# Fitting a nanobody to an acyl carrier protein

How can a binder cover exposed hydrophobic side chains while satisfying the acidic groups beside them? This largely helical site on a bacterial acyl carrier protein presents both: leucines and valines that favor burial, and carboxylates that are costly to remove from water.

Target sequence: MTKTEFLEELKEAMHRDEDLNEDMLLDDIDEWDSLAFVSVMVLYKNLFTLKITAEDLKNCQKVSDLINLAKLD

Starting nanobody: EVQLVESGGGVVQPGGSLRLSCAASGFERRRHLMYWYRQAAGIERELIASIITRSLIDYVDSVKGRFTISRDNSENTMYLQMNSLRAEDTGLYYCAALASRRPSFELFWYWGQGTLVTVSS

All structures and binding effects here are computed predictions, and none comes from experiment. Numbering runs sequentially along each chain, without an antibody scheme, and residues belong to the nanobody unless marked as the target's. Each variant is built on and compared with the working design, the best so far.

## Variant 1

Problem: What does S55R in CDR2 do to the starting design?

Solution: It is predicted to bind about equally well. S55 only grazes target E9, whereas arginine forms a salt bridge with it. The cost of desolvating the charges and ordering a long side chain may cancel the attraction. Serine stays.

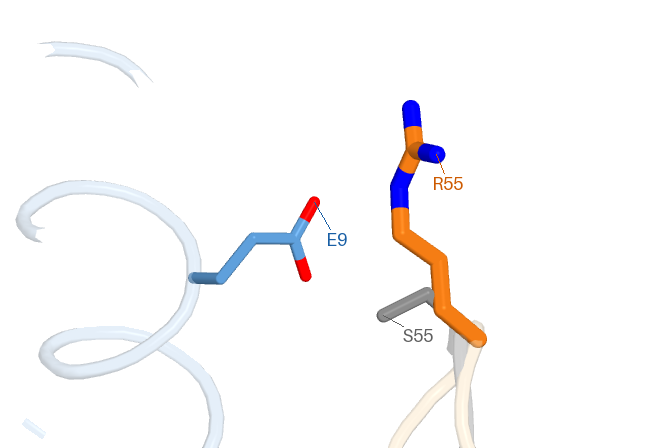
S55R beside target E9, with the old side chain gray, the new one orange and the target blue. In every panel, a dashed line is a polar contact in that particular model; the description keeps to bonds found in a majority of the models.

## Variant 2

Problem: How does R31F in CDR1 affect binding?

Solution: The variant is predicted to bind worse. R31 forms a salt bridge with target D33, and with phenylalanine the complex cannot be modelled reliably. An uncharged ring probably makes a poor partner for that carboxylate, and R31 is retained.

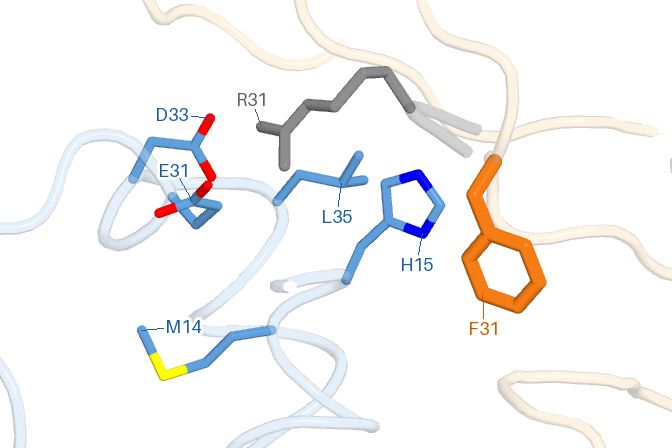
R31F with target M14, H15, E31, D33 and L35.

## Variant 3

Problem: What follows from I52L/L56Y in CDR2?

Solution: A weaker binder is expected. Residue 52 keeps its backbone hydrogen bond to target H15 but shifts its packing from target S39 to V42. Y56 preserves leucine's contacts with target L43 and N46, reaches target V42 and hydrogen-bonds to target E9. These added contacts do not explain the decline, and neither mutation is kept.

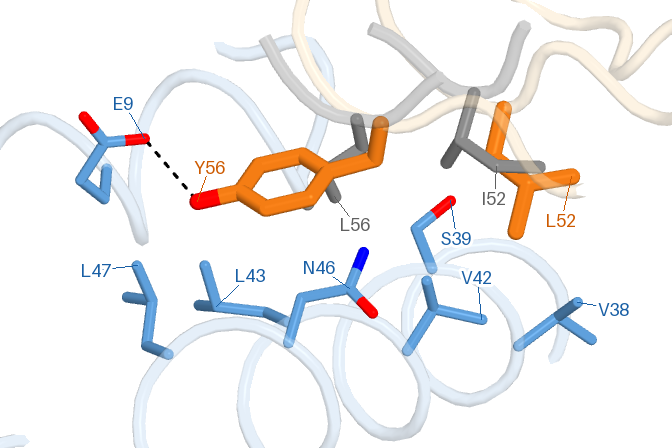
I52L/L56Y near target E9, S39, V42, L43 and N46.

## Variant 4

Problem: How does R29H/L33M/L56W/F105Y, spanning all three CDRs, compare?

Solution: It is predicted to bind far worse and is discarded. Originally, R29 pairs with target D17, L33 lies against target H15, L35 and V38, L56 meets target L43 and N46, and F105 covers target D33 and S34. The variant has no dependable binding geometry, so lost charge and added bulk cannot be separated as causes.

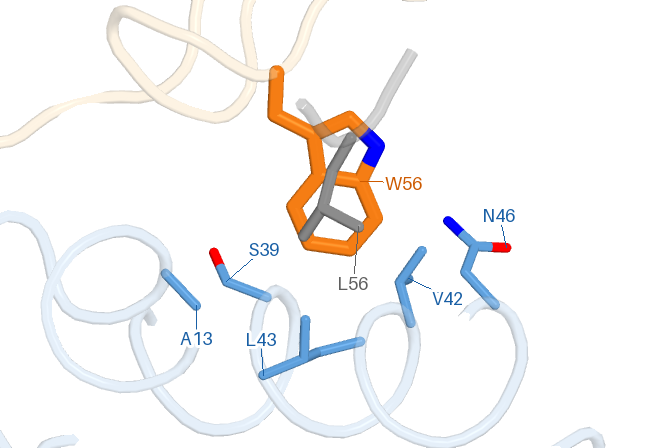
L56W with target A13, S39, V42, L43 and N46.

## Variant 5

Problem: What happens with F105W in CDR3?

Solution: This variant is predicted to bind better and becomes the working design. Phenylalanine rests against target D33 and S34; tryptophan rests against target W32 and D33, keeping the backbone hydrogen bond to target S34. The broader indole ring plausibly covers this loop more fully. Elsewhere, R30 gains a backbone hydrogen bond to target H15.

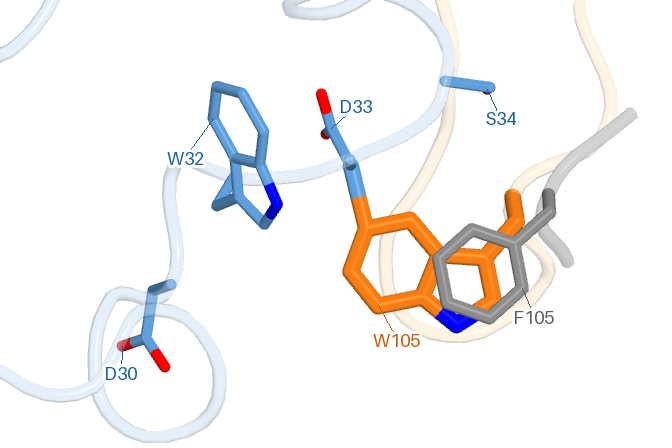
F105W beside target D30, W32, D33 and S34.

## Variant 6

Problem: What is the effect of R30D/L33Y/L98Q/R102H in CDR1 and CDR3?

Solution: A much weaker binder is expected, and the set is dropped. Its placement is too uncertain to assign contacts. R30D puts negative charge where arginine pairs with target E12 and D17, while L33Y and L98Q bring polar groups where leucines cover target L35 and V38. R102H alters a contact with target D30. Any of these could contribute.

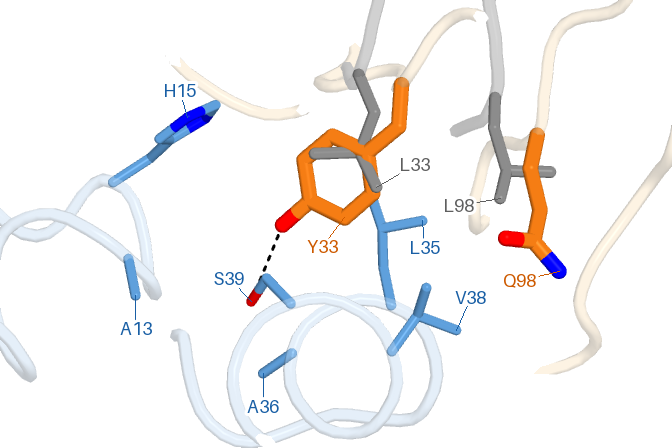
L33Y and L98Q near target H15, L35, V38 and S39.

## Variant 7

Problem: How does H32R in CDR1 fare?

Solution: It is predicted to bind worse, so the working design stands. Histidine skims target L35, and arginine only skims target H15 and L35. Neighboring R31 gains packing against those same residues and a hydrogen bond to the backbone of target E31, while R30 loses its backbone bond to target H15. This exchange offers no clear explanation.

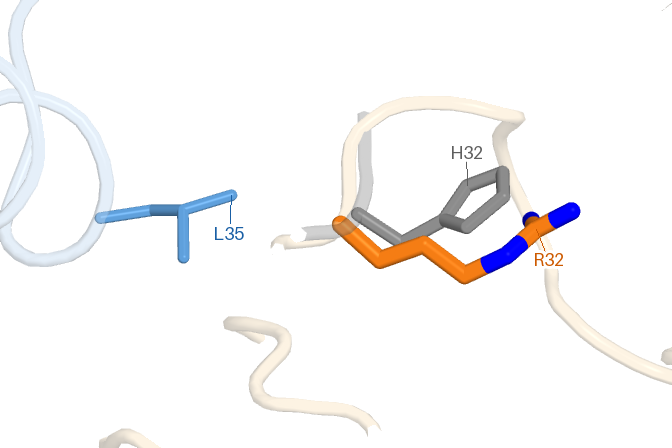
H32R beside target L35.

## Variant 8

Problem: What does I52T/S55R do in CDR2?

Solution: The pair is expected to give a weaker binder and is set aside. T52 keeps isoleucine's contacts with target H15 and S39, and R55 pairs with target E9. R30 loses its salt bridge to target D17 and backbone bond to target H15. Since S55R is neutral in variant 1, the smaller, more polar threonine is the likelier cause, although the backgrounds differ.

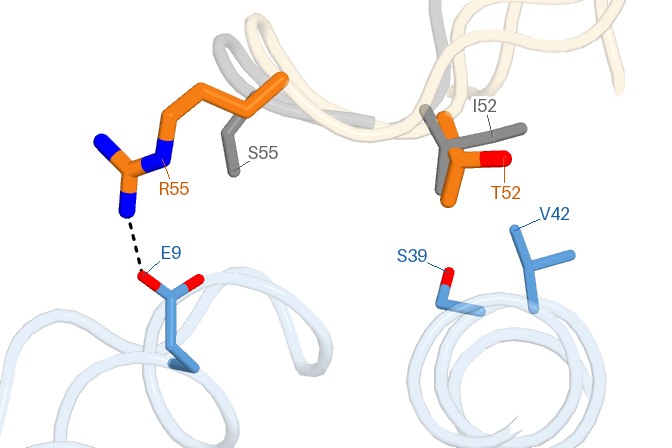
I52T/S55R with target E9, S39 and V42.

## Variant 9

Problem: Where does H32R/T53S/S100T/R101N, across all three CDRs, lead?

Solution: It is expected to be a stronger binder, and all four mutations carry forward. Residue 100 trades a hydrogen bond to target D33 for packing against target L35, plausibly through threonine's methyl group. Residues 32 and 53 touch the target only lightly before and after, and 101 makes no lasting contact.

R31 gains the same contacts as in variant 7, while R30 loses its bonds to target H15 and D17. Because H32R alone is unfavorable, the other mutations apparently tip the balance, though none is isolated.

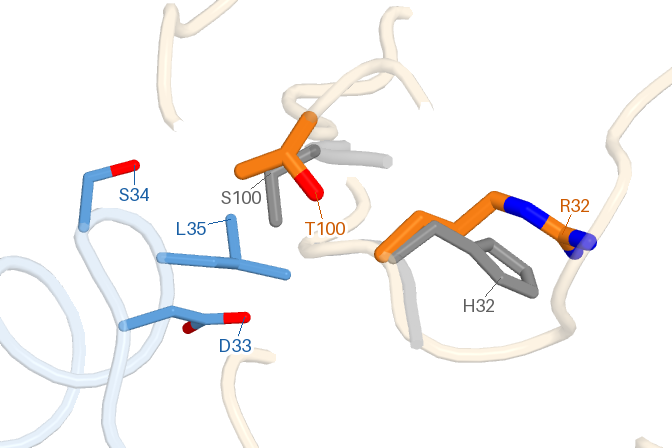
S100T and H32R near target D33, S34 and L35.

## Variant 10

Problem: How does the working design respond to A99Y/T100I in CDR3?

Solution: The variant is predicted to bind worse. I100 keeps threonine's contact with target L35 and adds target D33, while Y99 loses alanine's faint touch on target L35. A nonpolar group beside a carboxylate, or a bulky ring within the loop, may be costly. A99 and T100 remain.

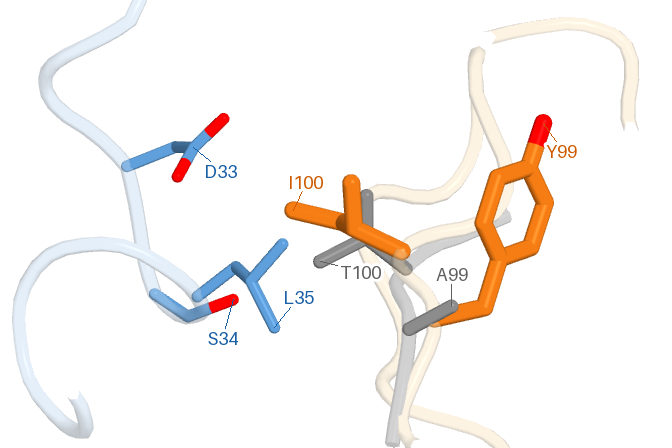
A99Y/T100I with target D33, S34 and L35.

## Variant 11

Problem: What results from R32Y/L33I/R54P/T100S across the three CDRs?

Solution: Predicted binding is essentially unchanged, and the working design stays. Residue 32 remains peripheral, and I33 covers target L35 and V38 as leucine does. Proline removes the R54 salt bridge to target E12, and S100 loosens contact with target L35. New packing by I52 and L56 against target V42, plus a D58 hydrogen bond to target N46, may compensate.

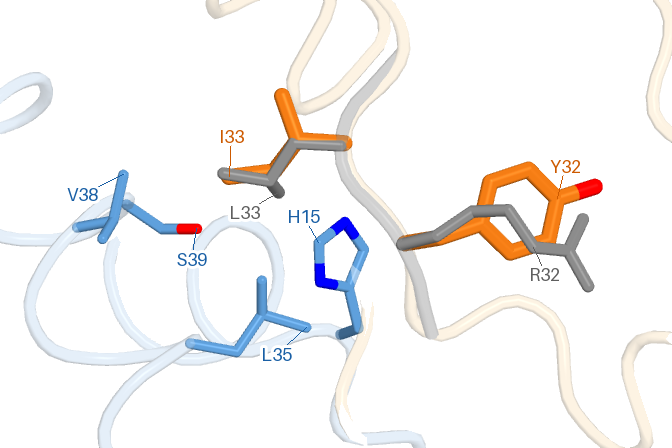
L33I and R32Y near target H15, L35, V38 and S39.

## Variant 12

Problem: How does R31K/I52L/L56Y/A99V, again involving every CDR, perform?

Solution: It is predicted to bind far worse and is not adopted. K31 keeps most of arginine's contacts, including the salt bridge to target D33, and V99, like alanine, merely brushes target L35. L52 shifts toward target V42, and Y56 leaves target N46 and bonds to target E9. S55 loses its own bond to that glutamate, and L98 loses target V38. I52L/L56Y is already unfavorable in variant 3, so lysine cannot be singled out.

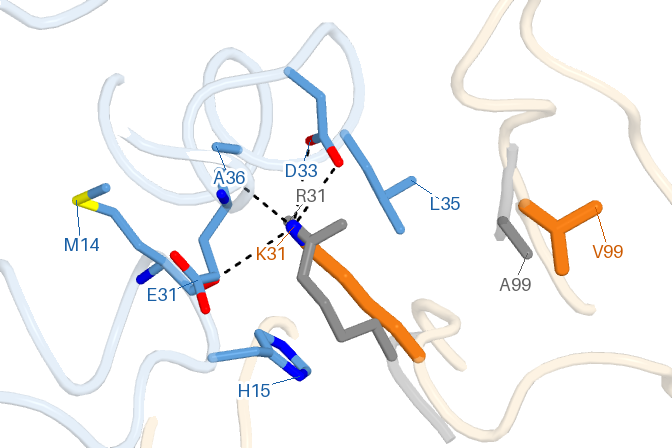
R31K and A99V with target M14, H15, E31, D33 and L35.

## Variant 13

Problem: What do the CDR mutations L33T/L56E/A99L/W105R do together?

Solution: They are expected to make a far weaker binder and are rejected. No trustworthy complex emerges. Polar or charged groups replace L33 over target L35 and V38, L56 against target L43 and N46, and W105 against target D33, while residue 99 grows beside target L35. Lost nonpolar packing is a reasonable inference for the set.

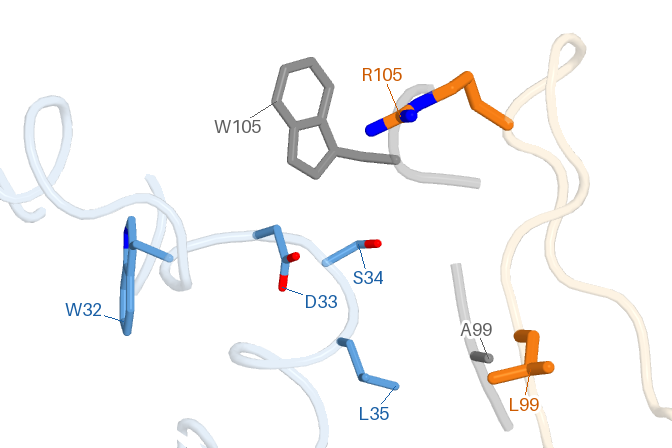
W105R and A99L, overlaid on the earlier design's pose, near target W32, D33, S34 and L35.

## Variant 14

Problem: What is the outcome of L33A/R54K/S55N/L98F?

Solution: Much worse binding is predicted, and nothing carries forward. The new contacts are uncertain. Shrinking L33 in CDR1 and enlarging L98 in CDR3 may spoil the fit around target V38. The CDR2 mutations could also disturb the R54 salt bridge to target E12 and the S55 hydrogen bond to target E9.

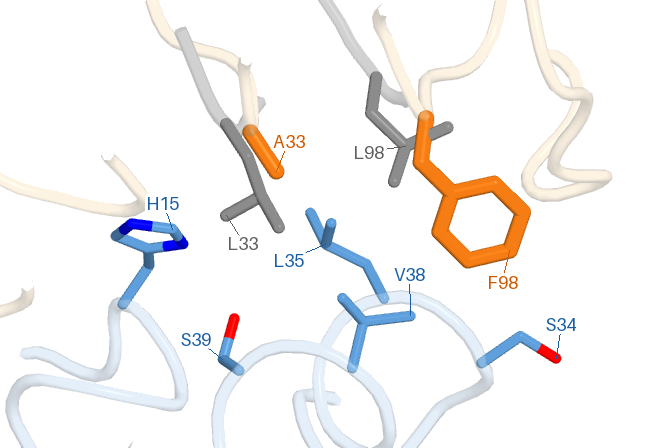
L33A and L98F with target H15, S34, L35, V38 and S39.

## Variant 15

Problem: What does T100W in CDR3 change?

Solution: The variant is expected to be a far weaker binder, so T100 stays. Threonine sits against target L35, whereas tryptophan lies against target D33 instead. The large ring probably cannot fit where threonine does, and gives up a hydrophobic neighbor for a charged one.

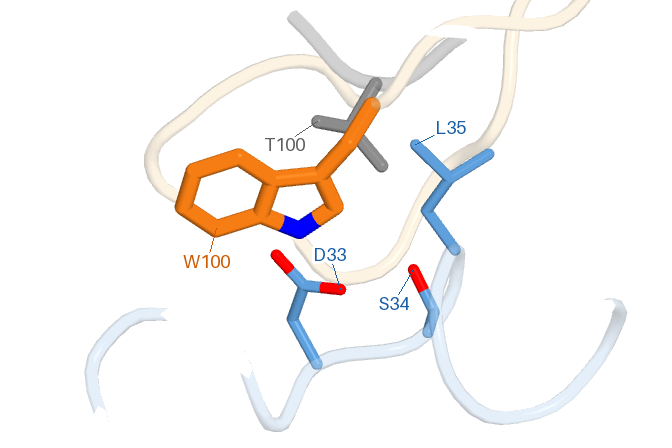
T100W beside target D33, S34 and L35.

## Variant 16

Problem: How does R32L/D58N, in CDR1 and CDR2, compare?

Solution: It is predicted to bind better and becomes the working design. D58 has no persistent contact, but N58 hydrogen-bonds to target N46. A neutral amide can both donate and accept, and may suit an acidic target better. L32, like arginine, only grazes target H15 and L35, while W105 gains packing against target S34. Either mutation could supply the benefit.

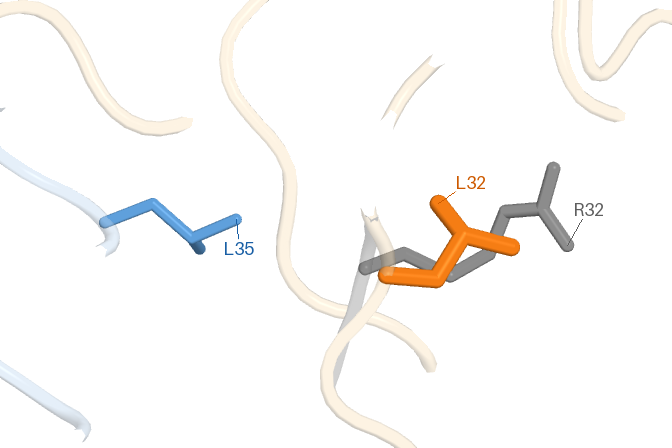
R32L beside target L35.

## Variant 17

Problem: What follows from L98Y/T100S in CDR3?

Solution: A much weaker binder is expected, and the pair is dropped. L98 nestles against target L35 and V38, which tyrosine hardly touches. Residue 100 loses light contacts with target S34 and L35, and N58 loses its bond to target N46. T100S also appears in the neutral variant 11, which points toward L98Y without proving it responsible.

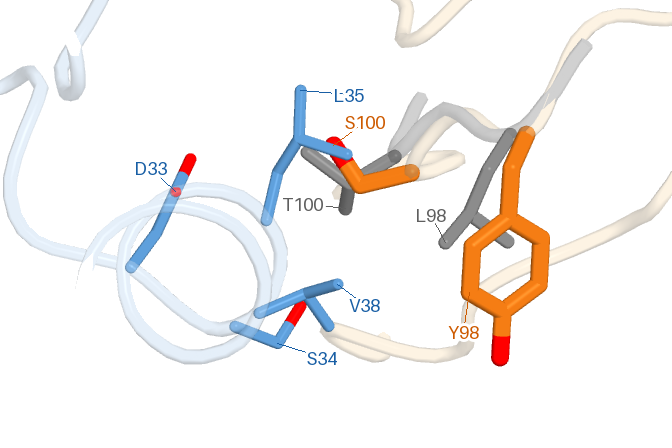
L98Y/T100S with target D33, S34, L35 and V38.

## Variant 18

Problem: What is the effect of R31H/L107W in CDR1 and CDR3?

Solution: This variant is predicted to bind far worse, and neither mutation is kept. It cannot be placed reliably on the target. Histidine, shorter and mostly neutral, is unlikely to reproduce R31's salt bridge to target D33 and bonds to the backbone of target M14 and E31. Tryptophan may also crowd the place where L107 meets target S34 and L35.

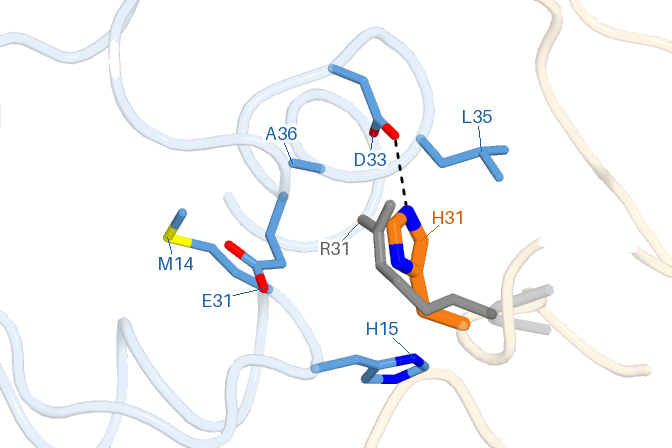
R31H near target M14, H15, E31, D33 and L35.

## What this target wants

The best design overall is variant 16, carrying H32L/T53S/D58N/S100T/R101N/F105W relative to the start. It is predicted to bind far better than the starting nanobody, with a confidently modelled interface.

Final nanobody: EVQLVESGGGVVQPGGSLRLSCAASGFERRRLLMYWYRQAAGIERELIASIISRSLINYVDSVKGRFTISRDNSENTMYLQMNSLRAEDTGLYYCAALATNRPSWELFWYWGQGTLVTVSS

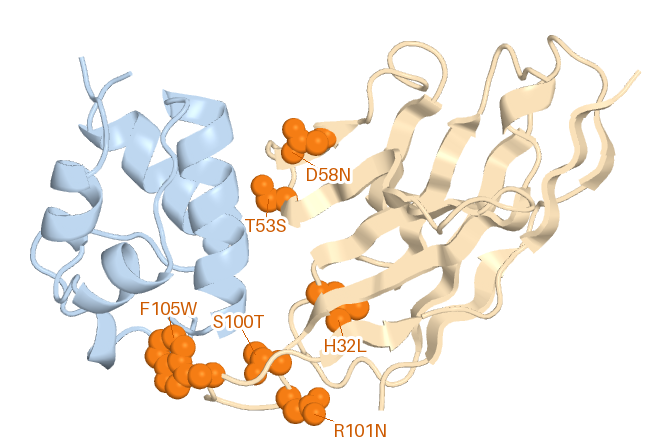
The final complex, with the target pale blue, the nanobody pale orange and side chains that differ from the start as orange spheres.

The predictions favor an aliphatic center: L33 and L98 over target L35 and V38, L107 against target S34 and L35, I52 against target S39, and L56 among target A13, V42, L43 and N46. Much of this evidence comes from combined mutations. Single mutations support arginine at 31, which pairs with target D33, tryptophan at 105, finally lying against target D33, S34 and F37, and a compact residue at 100.

Around that center, the models favor matched polar partners: R54 for target E12, S55 for target E9 and N58 for target N46. They disfavor rings at 31, great bulk at 100, and combinations that make leucines 33, 56 or 98 aromatic or polar. An extra salt bridge does not by itself ensure stronger predicted binding.